User: The target is a PPOX class F420-dependent oxidoreductase from Streptomyces: MMPEEVRRSRYISLTTFRKNGTGVPTPVWHAVEGDQLFVLSRDDAWKIKRLRNDPRVEVAVCDLRGNVAEGAERYAGTGRLVEGEELSRIRRMLYRKYTWQYWLTDVPAMIFRRGKRPHAGIVVTL

The starting design is a 65-residue minibinder: DEKLDDMMSMFDLNFDKDNAEEYYDFYKSLYKIVKEKYKKSGDEELKEMVEMIEVILSILEKIMN

Folding the sequences together gives this model.
Amino acid sequence: MMPEEVRRSRYISLTTFRKNGTGVPTPVWHAVEGDQLFVLSRDDAWKIKRLRNDPRVEVAVCDLRGNVAEGAERYAGTGRLVEGEELSRIRRMLYRKYTWQYWLTDVPAMIFRRGKRPHAGIVVTL
Amino acid sequence: DEKLDDMMSMFDLNFDKDNAEEYYDFYKSLYKIVKEKYKKSGDEELKEMVEMIEVILSILEKIMN
Repeated sequence: MMPEEVRRSRYISLTTFRKNGTGVPTPVWHAVEGDQLFVLSRDDAWKIKRLRNDPRVEVAVCDLRGNVAEGAERYAGTGRLVEGEELSRIRRMLYRKYTWQYWLTDVPAMIFRRGKRPHAGIVVTL
Repeated sequence: DEKLDDMMSMFDLNFDKDNAEEYYDFYKSLYKIVKEKYKKSGDEELKEMVEMIEVILSILEKIMN
């Protein structure tokens, strides 16, 4: 089941794992629908490479900088990479939640003629 | 740097050493404007925007240095 604190939080720390088992926590933008959590990422990010090898994840509530409060609950789960229509749906959810934040990054990319990189979608089940 | 790349992916950023200075100048200018607007209004959304720009600038400084 999806914890209420995760559903309500603006940011979460998503931990993905290296081949040697080391967890790498990073803050992510997320959306919750039903009992699933959705993350949008550039498809060339290290977290995507880690998920291709090991689908395990951990989730905790964090701030914008990725700081997790001492004693905070950590939730184990799995992450599934998605493409196509599922990815398009995730993109729409995230753009609806983080409206001005995406504008803040997209506008300078357009000015400096840097195209947007392809995305990967992550579906997390806790 | 693996962790730096993961942080950039949160904001859908693709900075590198070749373009970092242009982005830095842009966000530094924007920072001044948004921070001034926040000082005048106290708007919580502007506060969040200031904080996000600060994180972006810190990422860019790491790339440039």

Where does it sit?

Expert: Every structure and effect here is predicted, and none is measured. Binder helix 1 meets target Lys47 and Arg50 and the hydrophobic stretch from Pro27 to Trp29. The following loop approaches target Arg114 and Arg117. Helices 2 and 3 cover target Trp100, Leu104, Pro108 and Phe112.

User: Binder Asp6 pairs with target Lys47 and Arg50, Met7 touches target Pro27, Asp16 pairs with target Arg114, and Glu51 grazes target Leu64. After Asp6Trp, Met7Leu, Asp16Glu and Glu51Gln, does predicted binding go down?

Expert: Yes, it goes down, so the start remains the incumbent, our running best. This mutant cannot be placed reliably, leaving its contacts unknown. Losing the acid between two target bases may contribute.

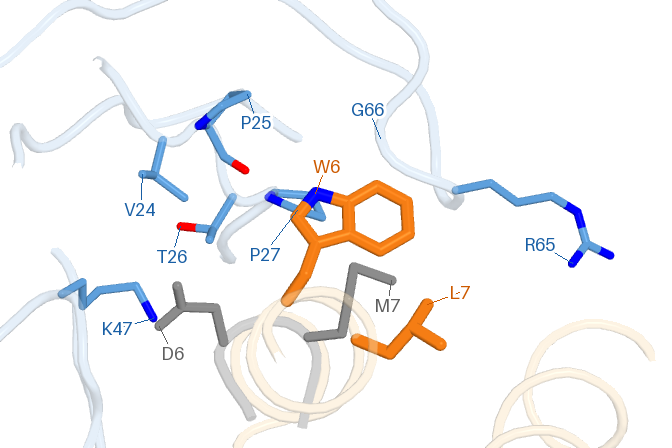
Asp6Trp and Met7Leu near target Pro27 and Lys47, with old side chains gray, new ones orange and target residues blue. The close-ups each come from a single predicted structure, whose polar contacts are dashed; the description keeps to bonds found in a majority of the models.

User: Besides Asp6's salt bridges, binder Leu13 touches target Thr105, and Met52 target Trp29, Trp100, Gln101 and Leu104. Would Asp6Glu, Leu13Phe and Met52Glu compromise the modelled hold?

Expert: Yes, likely so. Binder Glu6 keeps both bridges and Phe13 keeps its partners, while Glu52 hydrogen-bonds to target Gln101 but leaves Trp29. A charge among hydrophobic neighbours is plausibly costly.

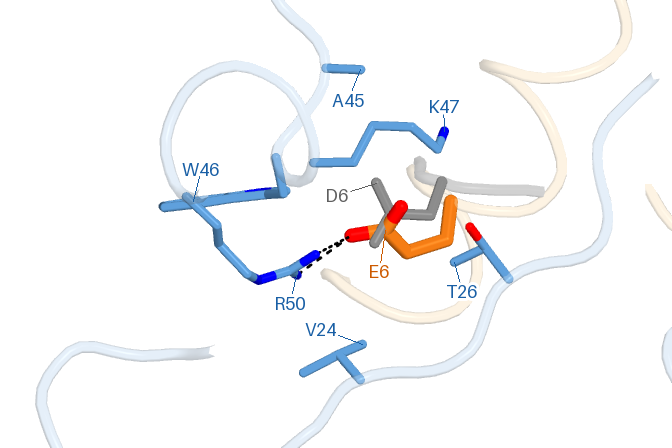
Asp6Glu beside target Lys47 and Arg50.

User: Binder Met10 lies against target Tyr11, Pro27, Val28 and Trp29. Is Met10Tyr expected to increase affinity?

Expert: Yes, an increase is expected, and this mutant becomes the incumbent. The tyrosine covers target Pro27 through Trp29 and hydrogen-bonds to the Leu64 backbone, probably helping by adding a polar anchor to hydrophobic packing.

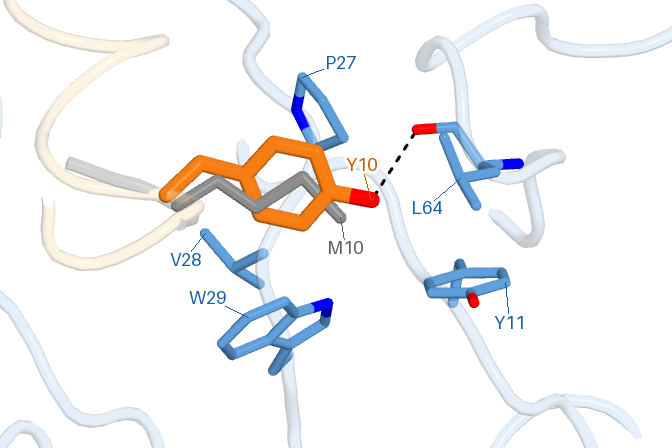
Met10Tyr among target Pro27, Trp29 and Leu64.

User: Binder Glu2 pairs with target Arg18 and Arg50; binder Phe11, Phe26 and Met49 touch target Trp29, Phe112 and Trp100, respectively. After Glu2Leu, Phe11Tyr, Phe26Tyr and Met49Arg, does predicted binding fall?

Expert: Yes, sharply. Binder Tyr11 bonds to the target Leu64 backbone, but Leu2 forfeits both salt bridges, and binder Glu45 leaves target Trp100. Either loss could matter; no change is isolated.

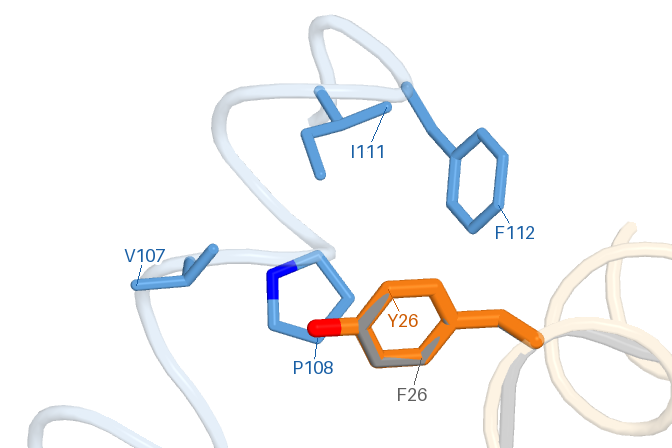
Phe26Tyr beside target Pro108 and Phe112.

User: Binder Ile56 just brushes target Thr105. Would Ile56Val compromise the modelled hold?

Expert: Unlikely; it stays about the same, and the incumbent stands. Valine makes no lasting contact, suggesting that this peripheral touch contributes little.

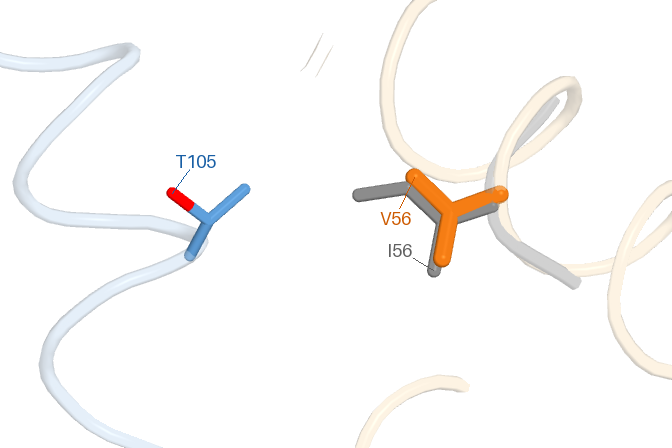
Ile56Val near target Thr105.

User: Binder Ser9 hydrogen-bonds to target Lys47, Asn14 touches target Arg117, and Val55 target Arg65. Are Ser9Asp, Asn14Asp and Val55Ile expected to increase affinity?

Expert: Yes, an increase is expected, and all three carry forward. Binder Asp9 forms a salt bridge with target Lys47 and hydrogen bonds with Ser41 and the Arg42 backbone. Binder Asp14 pairs with target Arg117, and Ile55 also reaches target Leu64. Acids plausibly suit this basic surface, though the credit cannot be divided.

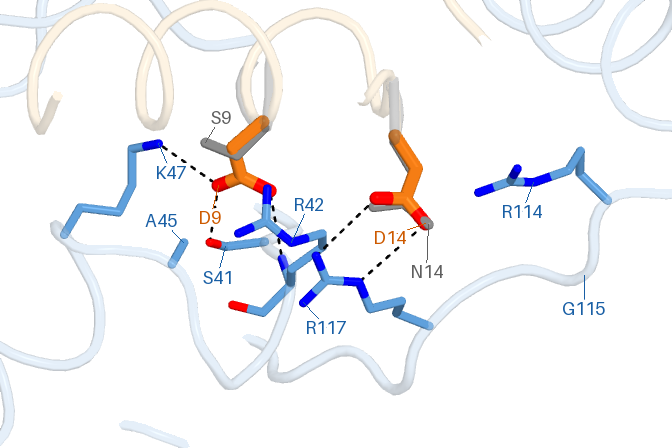
Ser9Asp and Asn14Asp near target Ser41, Lys47 and Arg117.

User: Alongside those Tyr10 and Asp14 contacts, binder Leu13 touches target Thr105 and Glu48 hydrogen-bonds to target Tyr11. After Tyr10Lys, Leu13Val, Asp14Asn and Glu48Leu, does predicted binding go down?

Expert: Yes, a long way. Binder Val13 keeps its contact, but Lys10 loses target Tyr11 and Val28, Asn14 trades a salt bridge for a hydrogen bond, and Leu48 cannot bond to target Tyr11. Packing and polar losses probably add up.

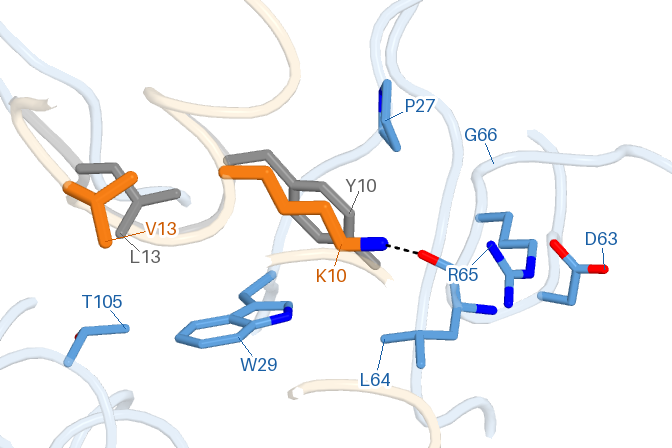
Tyr10Lys and Leu13Val near target Trp29, Leu64 and Thr105.

User: Binder Met7, Tyr10, Phe26 and Met49 contact target Pro27, Leu64, Phe112 and Trp100, respectively. Would Met7Ala, Tyr10Phe, Phe26Tyr and Met49Trp compromise the modelled hold?

Expert: Yes, likely severely. Binder Ala7 falls short of the target, and Phe10 lacks the anchoring hydroxyl. Binder Trp49 reaches target Trp103 and Leu104, but Glu45 loses its bond to target Trp100. The added packing apparently cannot compensate.

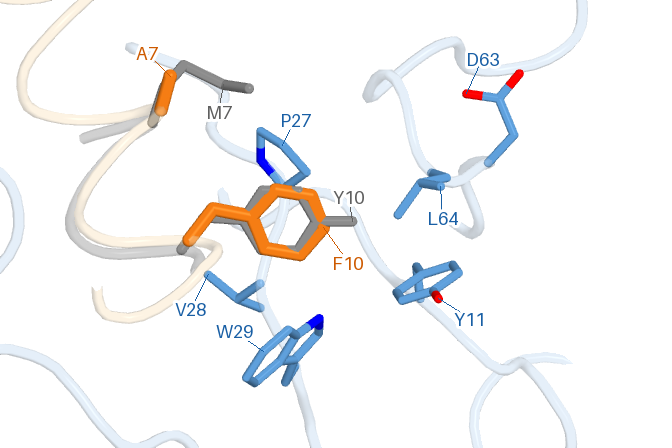
Tyr10Phe and Met7Ala near target Pro27 and Leu64.

User: Binder Glu44 has no lasting target contact. Is Glu44Pro expected to increase affinity?

Expert: No; little difference is expected, so the incumbent stays. Proline also has no partner, which probably explains the tolerance.

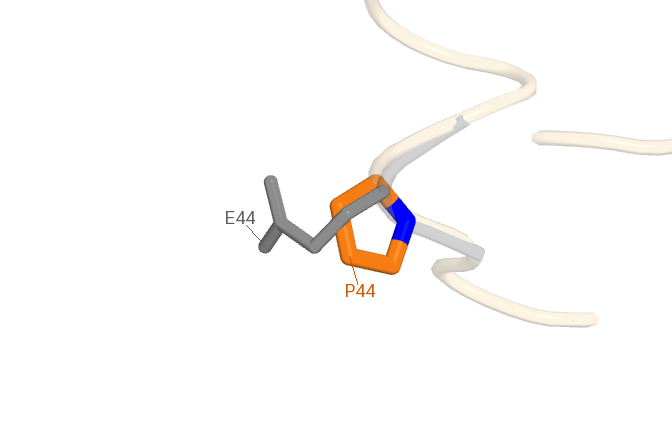
Glu44Pro, with no target residue close enough to draw.

User: Binder Met7 touches target Pro27, Asp9 pairs with target Lys47, Glu22 touches target Phe112, and Leu30 grazes target Leu104. After Met7Ala, Asp9Pro, Glu22Arg and Leu30Arg, does predicted binding drop?

Expert: Yes, steeply. Binder Arg22 keeps its contact, while Ala7 and Arg30 have none. Binder Pro9 touches target Pro27 but loses the aspartate's polar network, and Asp6 also releases target Lys47. Proline may distort helix 1.

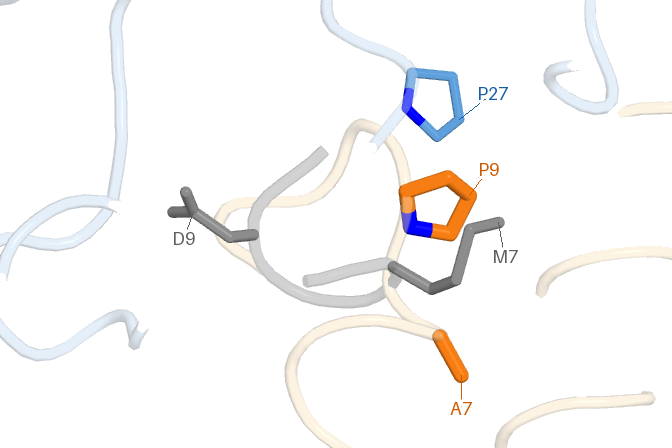
Asp9Pro and Met7Ala near target Pro27, with the old binder overlaid on the new pose.

User: Binder Glu2 pairs with target Arg18 and Arg50, and Asp5 with target Arg42; Asp16 now lacks a steady partner, and Glu22 touches target Phe112. Would Glu2Pro, Asp5Glu, Asp16Glu and Glu22Pro compromise the modelled hold?

Expert: Unlikely; it stays about level, and none is kept. Binder Pro2 and Glu5 touch target Trp46 without salt bridges, and Pro22 stays on target Phe112. Binder Glu16 gains a bridge to target Arg117, perhaps offsetting the losses.

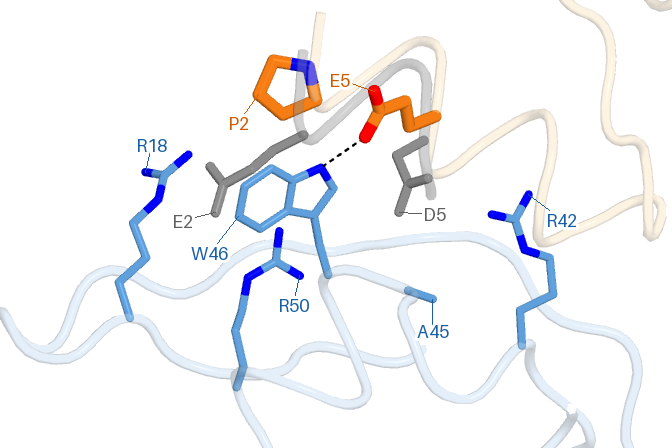
Glu2Pro and Asp5Glu near target Arg18, Arg42, Trp46 and Arg50.

User: Binder Lys3 has no steady partner, Asp6 pairs with target Lys47 and Arg50, Glu22 touches target Phe112, and Glu51 skims target Leu64 and Arg65. Are Lys3Glu, Asp6Glu, Glu22Pro and Glu51Asp expected to increase affinity?

Expert: Yes, an increase is expected, making this the incumbent. Binder Glu6 keeps both bridges and adds target Trp46; the other three gain no partners. Extra reach or altered charge distribution may help, but Asp6Glu also appears in an earlier losing mutant, so the cause is uncertain.

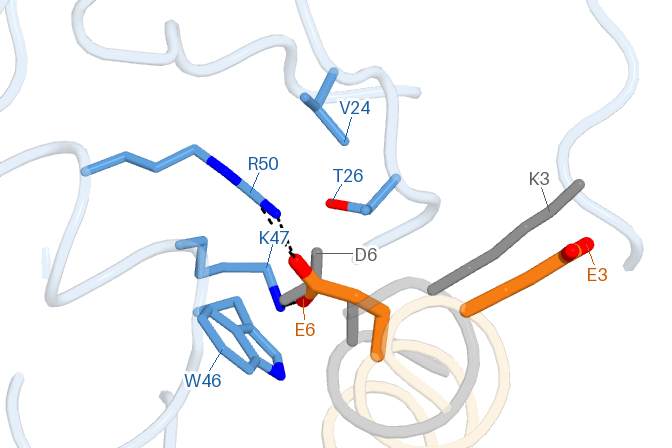
Asp6Glu and Lys3Glu, shown with target Trp46, Lys47 and Arg50.

User: Binder Tyr10 bonds to target Leu64, Tyr23 and Phe26 cover target Pro108 and Phe112, and Glu45 bonds to target Trp100. After Tyr10Phe, Tyr23His, Phe26Leu and Glu45Ile, does predicted binding go down?

Expert: Yes, it goes down. Binder Phe10 and Ile45 lose their hydrogen bonds, Leu26 keeps its partners, and His23 retains only target Phe112. The missing hydroxyl at position 10 and thinner packing are plausible causes.

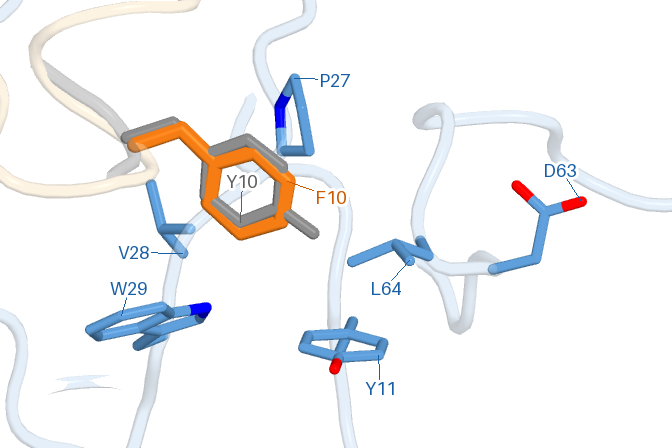
Tyr10Phe beside target Trp29 and Leu64.

User: Binder Phe11 rests on target Trp29 and Leu64, Tyr23 on target Pro108, Ala109 and Phe112, and Met49 on target Trp100. Would Phe11Thr, Tyr23Phe and Met49Trp compromise the modelled hold?

Expert: Yes, likely by a lot. Binder Thr11 loses both hydrophobic partners, Phe23 swaps target Ala109 for Arg114, and Trp49 spreads further while Glu45 leaves target Trp100. The lost ring or the added bulk may be responsible.

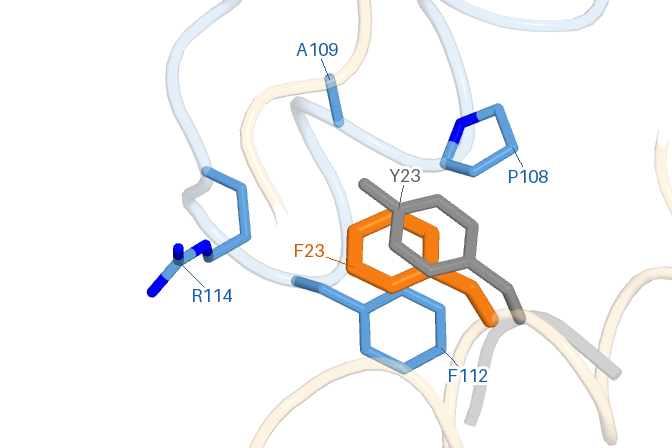
Tyr23Phe near target Pro108, Ala109, Phe112 and Arg114.

User: Binder Lys37 makes no persistent target contact. Is Lys37Glu expected to increase affinity?

Expert: No; about the same affinity is expected, and the incumbent stays. Glutamate finds no partner either, suggesting that negative charge away from the interface adds little.

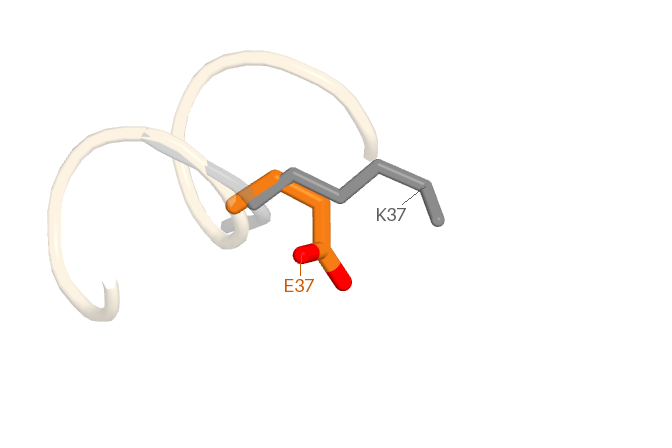
Lys37Glu, with no target residue near enough to show.

User: Binder Tyr10 lies against target Tyr11, Pro27 through Trp29, and Leu64. After Tyr10Lys alone, does predicted binding fall?

Expert: Yes, greatly. Lysine keeps the backbone hydrogen bond but loses packing against target Tyr11 and Leu64. That bond seems insufficient without the ring, and burying a charge may add a penalty.

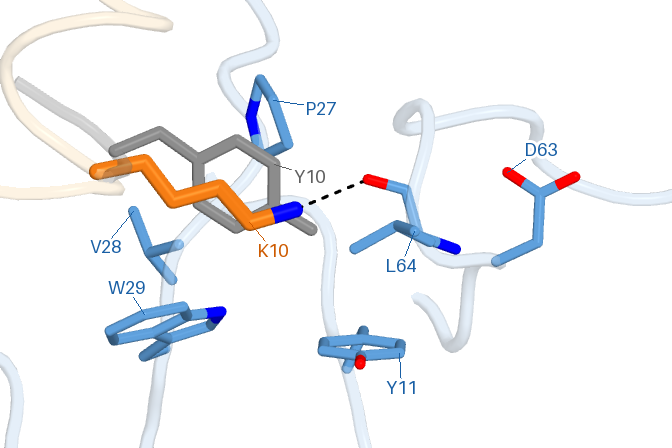
Tyr10Lys among target Tyr11, Trp29 and Leu64.

User: Binder Glu45 touches and hydrogen-bonds to target Trp100. Would Glu45Ile alone compromise the modelled hold?

Expert: Unlikely; it stays about the same, and the incumbent remains. Isoleucine keeps the packing, so the bond appears dispensable. The earlier mutant containing Glu45Ile probably suffers from its other changes.

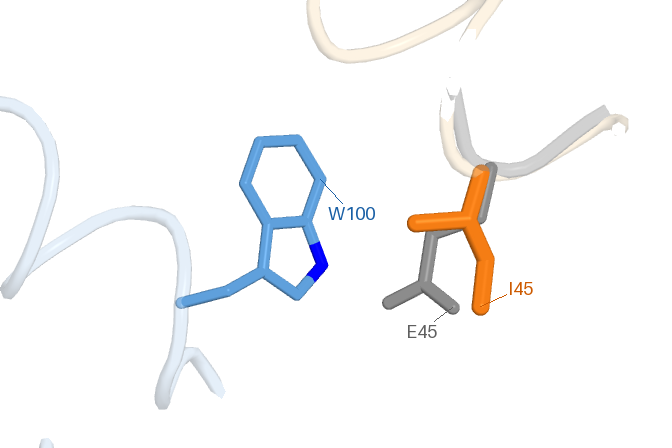
Glu45Ile beside target Trp100.

User: Which design is best overall?

Expert: The incumbent, carrying Lys3Glu, Asp6Glu, Ser9Asp, Met10Tyr, Asn14Asp, Glu22Pro, Glu51Asp and Val55Ile, has a confidently modelled interface and is predicted to be far better than the start: DEELDEMMDYFDLDFDKDNAEPYYDFYKSLYKIVKEKYKKSGDEELKEMVDMIEIILSILEKIMN

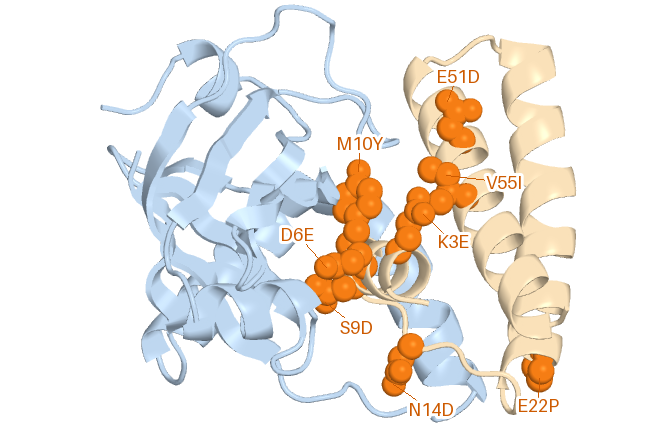
The final complex, with the target pale blue, the binder pale orange and side chains differing from the start as orange spheres.

User: What does this target want from a binder?

Expert: The predictions most clearly favor tyrosine at binder position 10, with its ring against target Pro27 through Trp29 and a hydrogen bond to the Leu64 backbone. From grouped changes, they also favor acids at binder positions 6, 9 and 14, facing target Lys47, Arg50 and Arg117. They support keeping aromatics at binder positions 11, 23 and 26, methionines at 49 and 52, and isoleucine at 55, mostly against hydrophobic surface. Binder positions 37, 44, 45 and 56 tolerate the changes tried.

The predictions argue against lysine at binder position 10 and, less certainly, against alanine at 7, proline at 9, phenylalanine at 10, threonine at 11, tyrosine at 26, tryptophan at 6 or 49, and charges at 49 or 52.